Student: The target is a YpoC-like domain-containing protein from Sporosarcina.

Its sequence: MDNSKPTVTKDQIMPYFDKWESLKPEIQQLYDLKQPNASEWMIIAIANYEELLQACAPVGGSDRRTKMEPLNGEERLQFIKDKLISPFALIQLSLLYTELRKKVSRFITN

The starting antibody Fv: VH: EVQLVESGGGLIQPGGSLRLSCAASGFTFRPYDMSWVRQAPGKGLEWVSVIENSRYTYYADSVKGRFTISRDNSKNTLYLQMSSLRAEDTAVYYCARILNGRMRYWGQGTMVTVSS VL: DIQMTQSPFTLSASVGDRVTITCRASQSIGNRLNWYQQKPGKAPKLLIYAASNLASGVPSRFSGSESGTDFTLTISSLQPEDFATYYCQQGSLIRITFGQGTKVEIK

In silico complex, binder last:
Amino acid sequence: MDNSKPTVTKDQIMPYFDKWESLKPEIQQLYDLKQPNASEWMIIAIANYEELLQACAPVGGSDRRTKMEPLNGEERLQFIKDKLISPFALIQLSLLYTELRKKVSRFITN
Amino acid sequence: EVQLVESGGGLIQPGGSLRLSCAASGFTFRPYDMSWVRQAPGKGLEWVSVIENSRYTYYADSVKGRFTISRDNSKNTLYLQMSSLRAEDTAVYYCARILNGRMRYWGQGTMVTVSS
Amino acid sequence: DIQMTQSPFTLSASVGDRVTITCRASQSIGNRLNWYQQKPGKAPKLLIYAASNLASGVPSRFSGSESGTDFTLTISSLQPEDFATYYCQQGSLIRITFGQGTKVEIK
């Protein structure tokens, strides 16, 4: 790995974005129908986000913060986890995914 | 209560085919990723395959091209179609539910014996 | 693929002993390392996730730690029910790899 600039491969990260895109409309529908299992689906989408964030991290585990992490990402994610009953949680998680996609796009390699 | 129950194991000759099933209950099946893990008698755990809820599939190199993972969300069932079976495929096959890279829930396993 | 090298392969211990099992990843995996306990004829049981977090219902005598690509499972005071085989597993969704296992036996 070139240590002068963080990079990620498309194969490493696109499955996570594709999974998010498949989950989001399902979660929206569950909230719209006031189905209590929306929270379970949100937990899965949050886990996928956390794995995606780790897949984007530079080598060295947690010792180095990636420039790809959304601003205040840890605090925002905890807030989402505390509000799973509300459809507001989905809106906030969608913002995190969108921001991560934007930041990551500058570092994608094939 | 989360339950995973494997079935479809048995004795088969080399080159044969077999389909394993894993019946899931006690949770909403559709959004979860699912895995097969095997263990040869007296040996360690070996990951076999994963299927995502979004239908991406991943395989260990040792089974790639011979095994096919699939799922039927309307039946809450995970499958493993095994073809061109070899003696080294002899193992107990477990299904497991994946969340955040970890496998908290496992079935009891089903035994596949490949013997000539 | 990421290789997980686990040591020792077999460990003899007495009730009350402090037991340490190590697992080395062939490349960096961050904290994406889980530990499982398996007893004969049973499915594996998750003990530790994300290198150091205790799974629900797991006794506090179990702990996990990491240093670079080296991961350690510790049992602070071995109990009779702890005689089992232990596996590490790297936690990538796309690729999953287990260590070879460590059998903890009665001395």

Tutor: All the structures and binding outcomes here are computational estimates, and none has been measured.

Student: Numbering sequentially along the heavy chain (HC) and light chain (LC), does the Fv bind better with HC T28→K + P31→V + S54→D?

Tutor: No, it is predicted to bind far worse. In the starting design, HC T28 hydrogen-bonds to target E40, HC P31 rests against target W41 and I44, and HC S54 grazes target S22. The variant cannot be placed reliably, so no single mutation takes the blame. The start remains the incumbent, the best design so far.

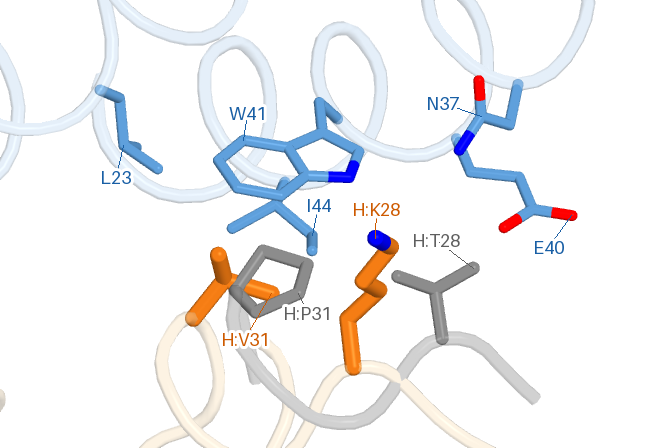
HC P31→V + T28→K near target E40, W41 and I44, with old side chains gray, new ones orange and target residues blue. Throughout, dashed lines are the polar contacts of just the one model drawn; the text follows the consensus of the predictions, so the two can differ.

Student: So if I introduce HC P31→V alone, does binding go down?

Tutor: Yes, predicted binding drops sharply. Valine keeps target W41 but trades I44 for E26. HC Y32 also loses its hydrogen bond to target E40, and HC L99 its contact with target A47. Proline's ring restricts the backbone, so it may hold CDR-H1 in a shape that fits this hydrophobic patch.

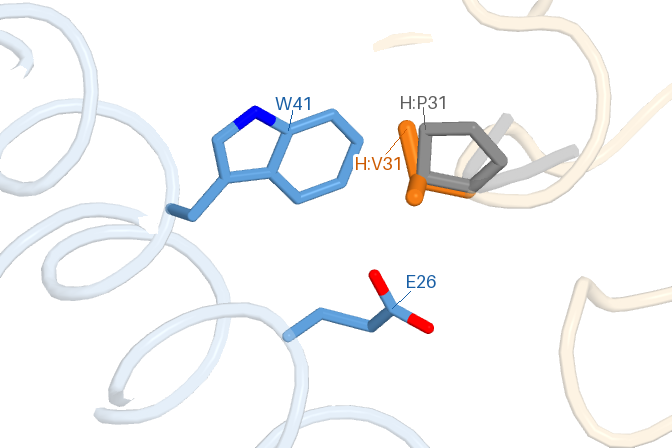
HC P31→V by target E26 and W41, with the old binder overlaid on the new pose.

Student: Does HC Y56→H + LC S28→T + LC I94→L make a better or a worse binder?

Tutor: A far worse one, as modelled, with no dependable pose. In the incumbent, HC Y56 lies against target P15 and D18 and hydrogen-bonds to the latter, LC I94 meets target Q12, and LC S28 brushes target V59. The tyrosine seems to have most to lose, but this step doesn't isolate it.

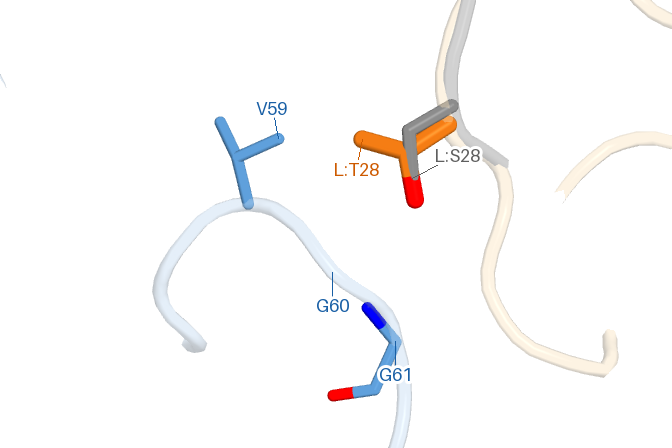
LC S28→T near target V59, G60 and G61, overlaid on the earlier pose.

Student: Does the Fv bind better with HC P31→W?

Tutor: No, the prediction is far worse, and the binding mode becomes uncertain. Proline fits compactly against target W41 and I44. Tryptophan is hydrophobic too, but is probably too bulky here and, like valine, gives up the backbone constraint.

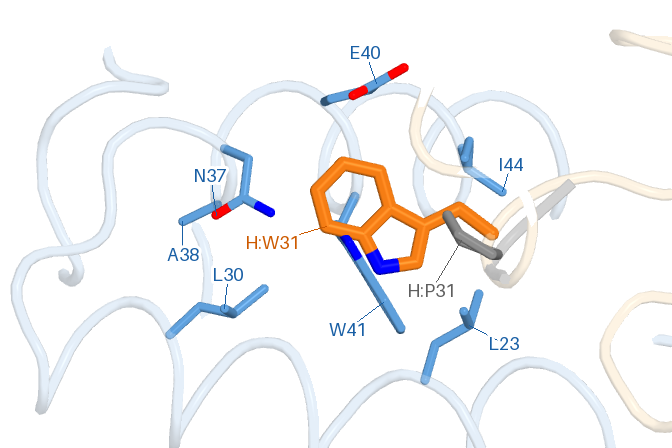
HC P31→W near target L23, W41 and I44, overlaid on the earlier pose.

Student: If I introduce HC Y58→R, does binding go down?

Tutor: Yes, computed binding falls steeply. Either side chain only skims target P15, yet the Fv shifts and HC Y32 no longer leans on target E40. The contacts at the mutated position don't explain so large a loss.

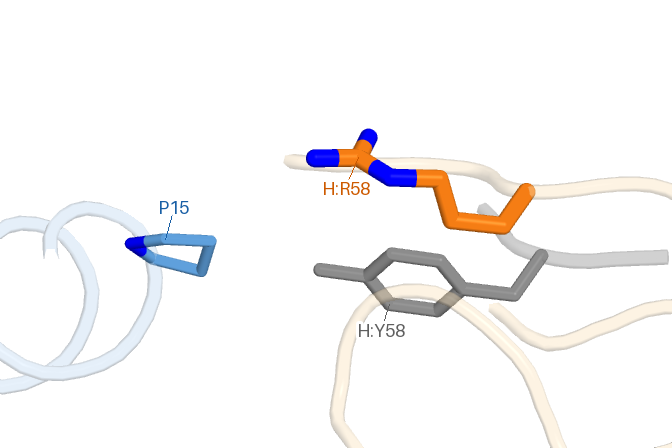
HC Y58→R beside target P15.

Student: Is the binder better or worse with LC G30→R?

Tutor: Neither; it is predicted to stay comparable. Glycine has no consistent contact, and arginine only brushes target Q54, A57 and P58, apparently too lightly to matter. The mutation is not kept.

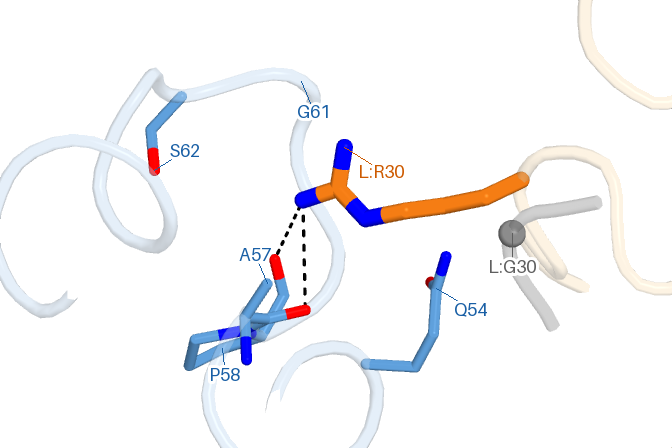
LC G30→R near target Q54, A57 and P58.

Student: Does binding improve with HC F27→K + LC G30→F + LC R32→F?

Tutor: No, it is expected to be far worse. In the incumbent, HC F27 grazes target E40 and LC R32 rests on target Q54, while LC G30 has no steady partner. The variant has no trustworthy placement. Losing a phenylalanine that may support CDR-H1 could hurt, as could removing a positive charge near acidic target residues, but these effects can't be separated.

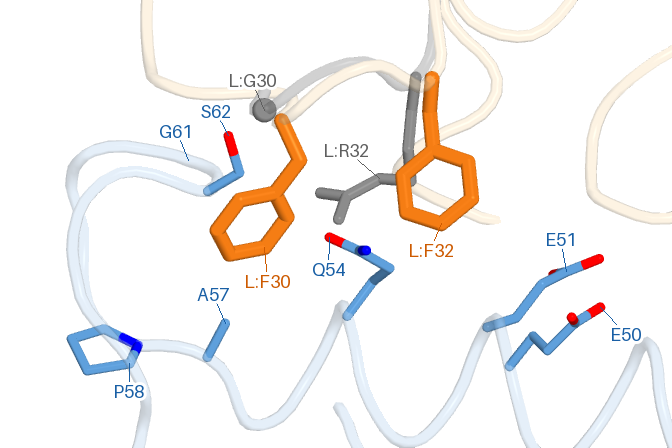
LC R32→F + G30→F near target E50, E51 and Q54, overlaid on the earlier pose.

Student: So if I introduce HC N53→S, does binding go down?

Tutor: No, predicted binding goes up. Asparagine lightly touches target K19, S22 and L23, and serine still grazes K19 and L23. Meanwhile, neighbouring HC S54 settles against target K19, which suggests that the smaller side chain lets CDR-H2 sit more snugly. This becomes the incumbent.

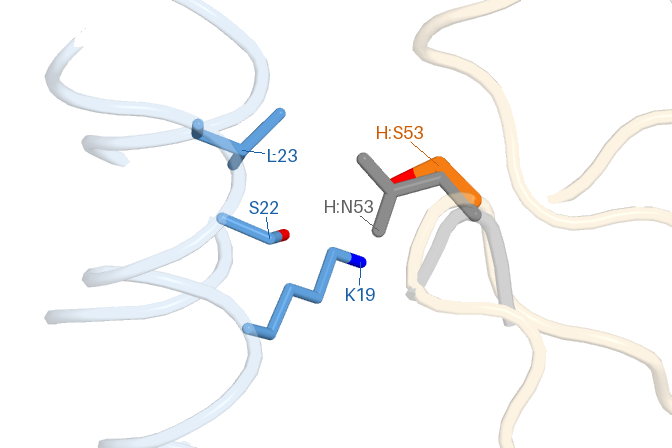
HC N53→S near target K19, S22 and L23.

Student: Does adding HC P31→R + HC Y32→N + LC S92→L give a better or a worse binder?

Tutor: A much worse one in the prediction, without a reliable pose. The step replaces both the proline on target W41 and I44 and the tyrosine that hydrogen-bonds to target E40 and covers E40 and I44. Polar replacements plausibly suit that patch poorly. LC S92 has no regular contact, though its mutation can't be cleared.

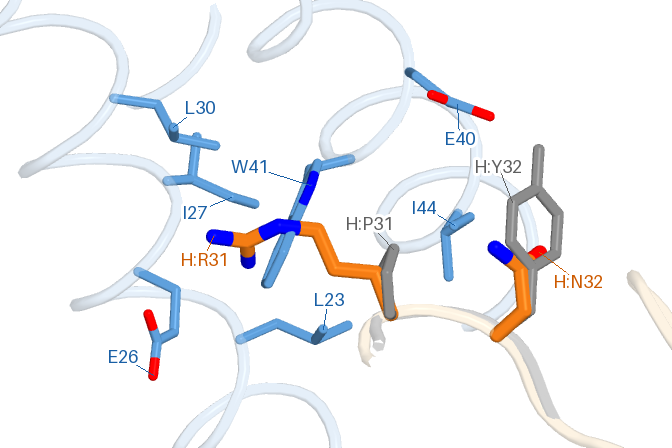
HC P31→R + Y32→N near target E40, W41 and I44, overlaid on the earlier pose.

Student: Does the Fv bind better with HC R30→I + L99→F + R102→K?

Tutor: No, modelled binding is far worse. HC I30 still meets target W41 but cannot form arginine's salt bridge to target E26. HC F99 contacts target I43 and I44 as leucine does, and neither residue at HC 102 steadily engages the target. The lost bridge is the likeliest cause, though not isolated, and a new one from LC R32 to target E50 doesn't rescue the design.

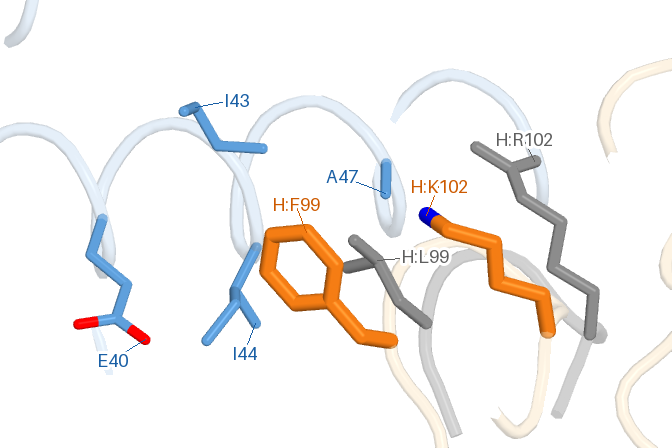
HC L99→F + R102→K with target I43, I44 and A47.

Student: If I introduce HC G101→N, does binding drop?

Tutor: No, it is predicted to hold steady. The glycine backbone hydrogen-bonds to target E51 in the starting design, but in the incumbent it only grazes that residue, and asparagine does the same. The incumbent stays.

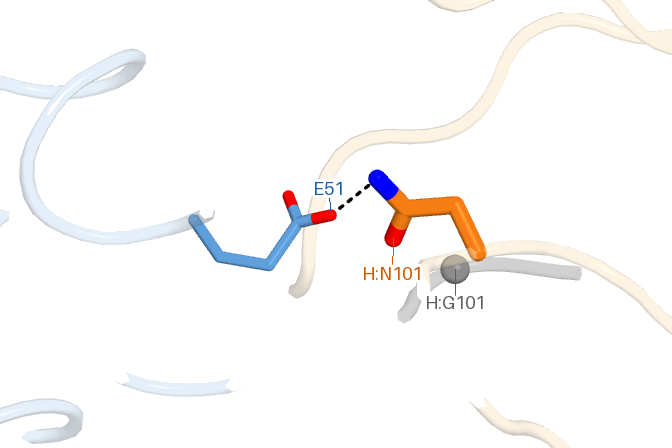
HC G101→N beside target E51.

Student: How about HC T28→A + Y56→D + G101→A: a better or a worse binder?

Tutor: A far worse one, by prediction. HC D56 loses tyrosine's hold on target P15 and D18, and may be repelled by the latter. The Fv shifts, HC Y32 lets go of target E40, HC S54 of target K19, and HC A101 has no steady contact. HC A28 now rests on target E40, HC N100 on target Y16 and E51, and HC R102 forms a salt bridge with target E51, but these gains don't offset the losses.

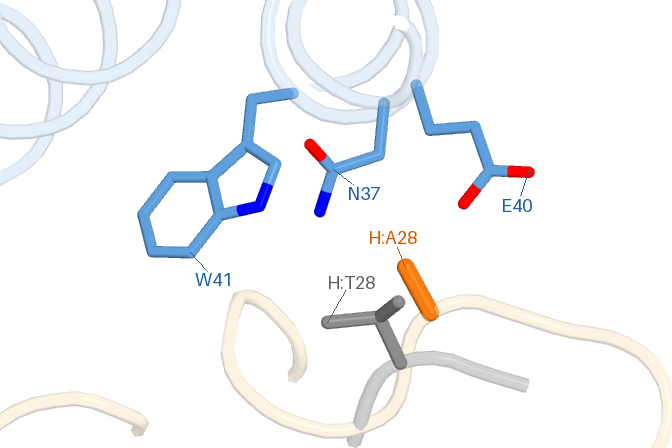
HC T28→A near target N37, E40 and W41.

Student: Does the Fv bind better with HC Y56→H alone?

Tutor: No, it is computed to bind far worse, and no clear pose emerges. Histidine is aromatic, but smaller and more polar, and probably cannot both cover target P15 and reach target D18 for a hydrogen bond. This strengthens the suspicion about both earlier combinations that replace HC Y56.

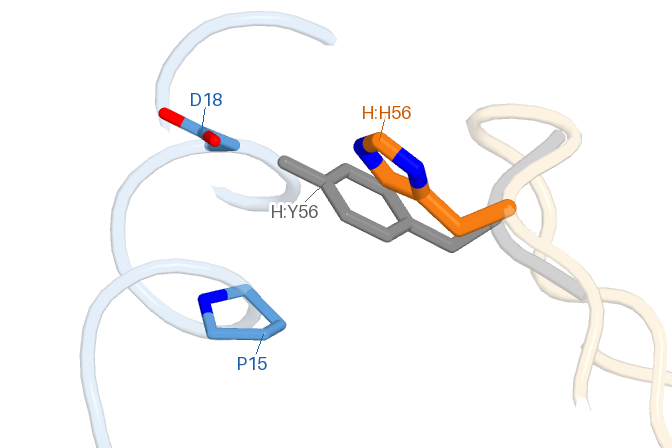
HC Y56→H near target P15 and D18, overlaid on the earlier pose.

Student: So if I introduce HC S54→M, does binding go down?

Tutor: No, expected binding stays about level. Methionine exchanges serine's contact with target K19 for S22, L23 and W41. HC T28 regains a hydrogen bond to target E40, and HC R55 forms a salt bridge with target D18. The contacts don't explain why this brings no benefit, and the mutation is not carried forward.

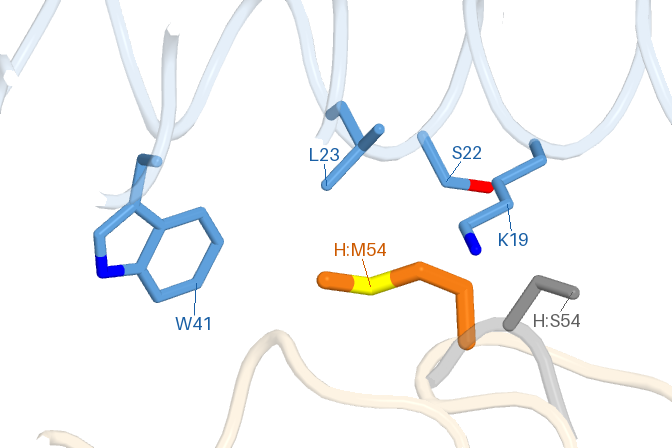
HC S54→M among target K19, S22, L23 and W41.

Student: Does HC D33→N + E52→Q + G101→N make a better or a worse binder?

Tutor: A better binder, as predicted. HC N33 hydrogen-bonds to target K19 in place of aspartate's salt bridge. Where HC E52 only skims target P15 and K19, glutamine nestles against both and hydrogen-bonds to that proline's backbone, since an amide can donate a hydrogen where a carboxylate cannot. The HC P31 backbone also bonds to target K19, HC R55 pairs with target D18, and LC I94 regains target Q12, while HC S54 leaves target K19.

HC N101 still only grazes target E51 and makes little difference alone, so the two acid-to-amide mutations probably drive the gain, in unknown shares. All three enter the incumbent.

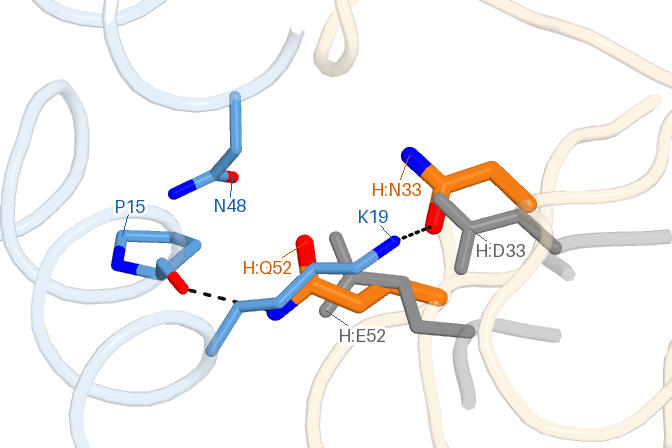
HC E52→Q + D33→N near target P15, K19 and N48.

Student: Does the Fv bind better with HC P31→V + N33→D + Q52→G?

Tutor: No, predicted binding is far worse, with no convincing pose. Valine, already harmful alone, replaces the proline that contacts target K19, W41 and I44. Glycine removes the side chain lying on target P15 and K19, and aspartate restores a charge where asparagine bonds to that lysine. Their separate costs are unknown.

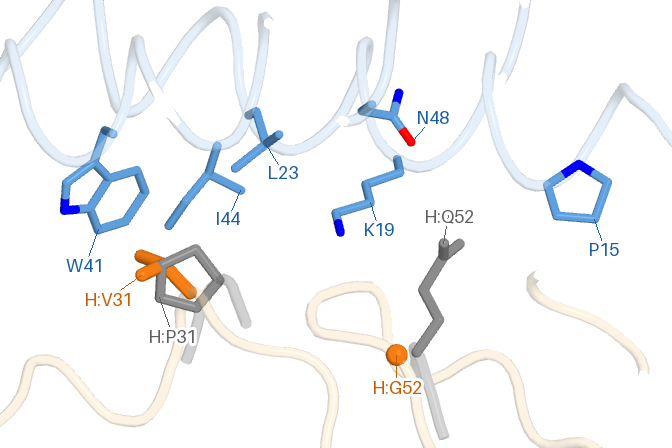
HC P31→V + Q52→G near target P15, K19, W41 and I44.

Student: Which design is best overall?

Tutor: The one carrying HC D33→N + E52→Q + N53→S + G101→N. It is predicted to bind far better than the start, with a confidently modelled interface.

Its sequence: VH: EVQLVESGGGLIQPGGSLRLSCAASGFTFRPYNMSWVRQAPGKGLEWVSVIQSSRYTYYADSVKGRFTISRDNSKNTLYLQMSSLRAEDTAVYYCARILNNRMRYWGQGTMVTVSS VL: DIQMTQSPFTLSASVGDRVTITCRASQSIGNRLNWYQQKPGKAPKLLIYAASNLASGVPSRFSGSESGTDFTLTISSLQPEDFATYYCQQGSLIRITFGQGTKVEIK

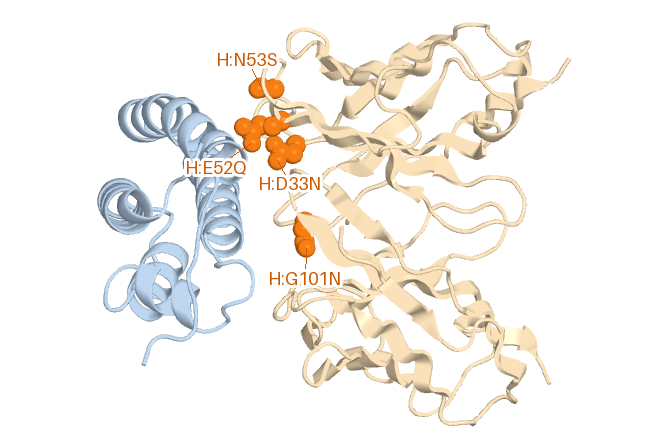
The final complex, with the target pale blue, the binder pale orange and side chains that differ from the start as orange spheres.

Student: What does this target want from a binder?

Tutor: The predictions favor a compact, rigid proline at HC 31 against target W41 and I44, and tyrosine at HC 56 on target P15 and D18. On less direct evidence, they favor HC R30 for its salt bridge to target E26 and HC Y32 for its hydrogen bond to target E40. Around target K19 they prefer neutral polar side chains: a small serine at HC 53 and, as a pair, amides at HC 33 and 52.

HC L99, LC L93 and LC I94 supply nonpolar packing, while HC R55, HC N100 and LC R32 meet target D18, E50 and Q54 respectively, though none is tested alone. The predictions argue against replacing HC P31 or Y56, putting arginine at HC 58, or assuming that a larger side chain with more contacts will bind better.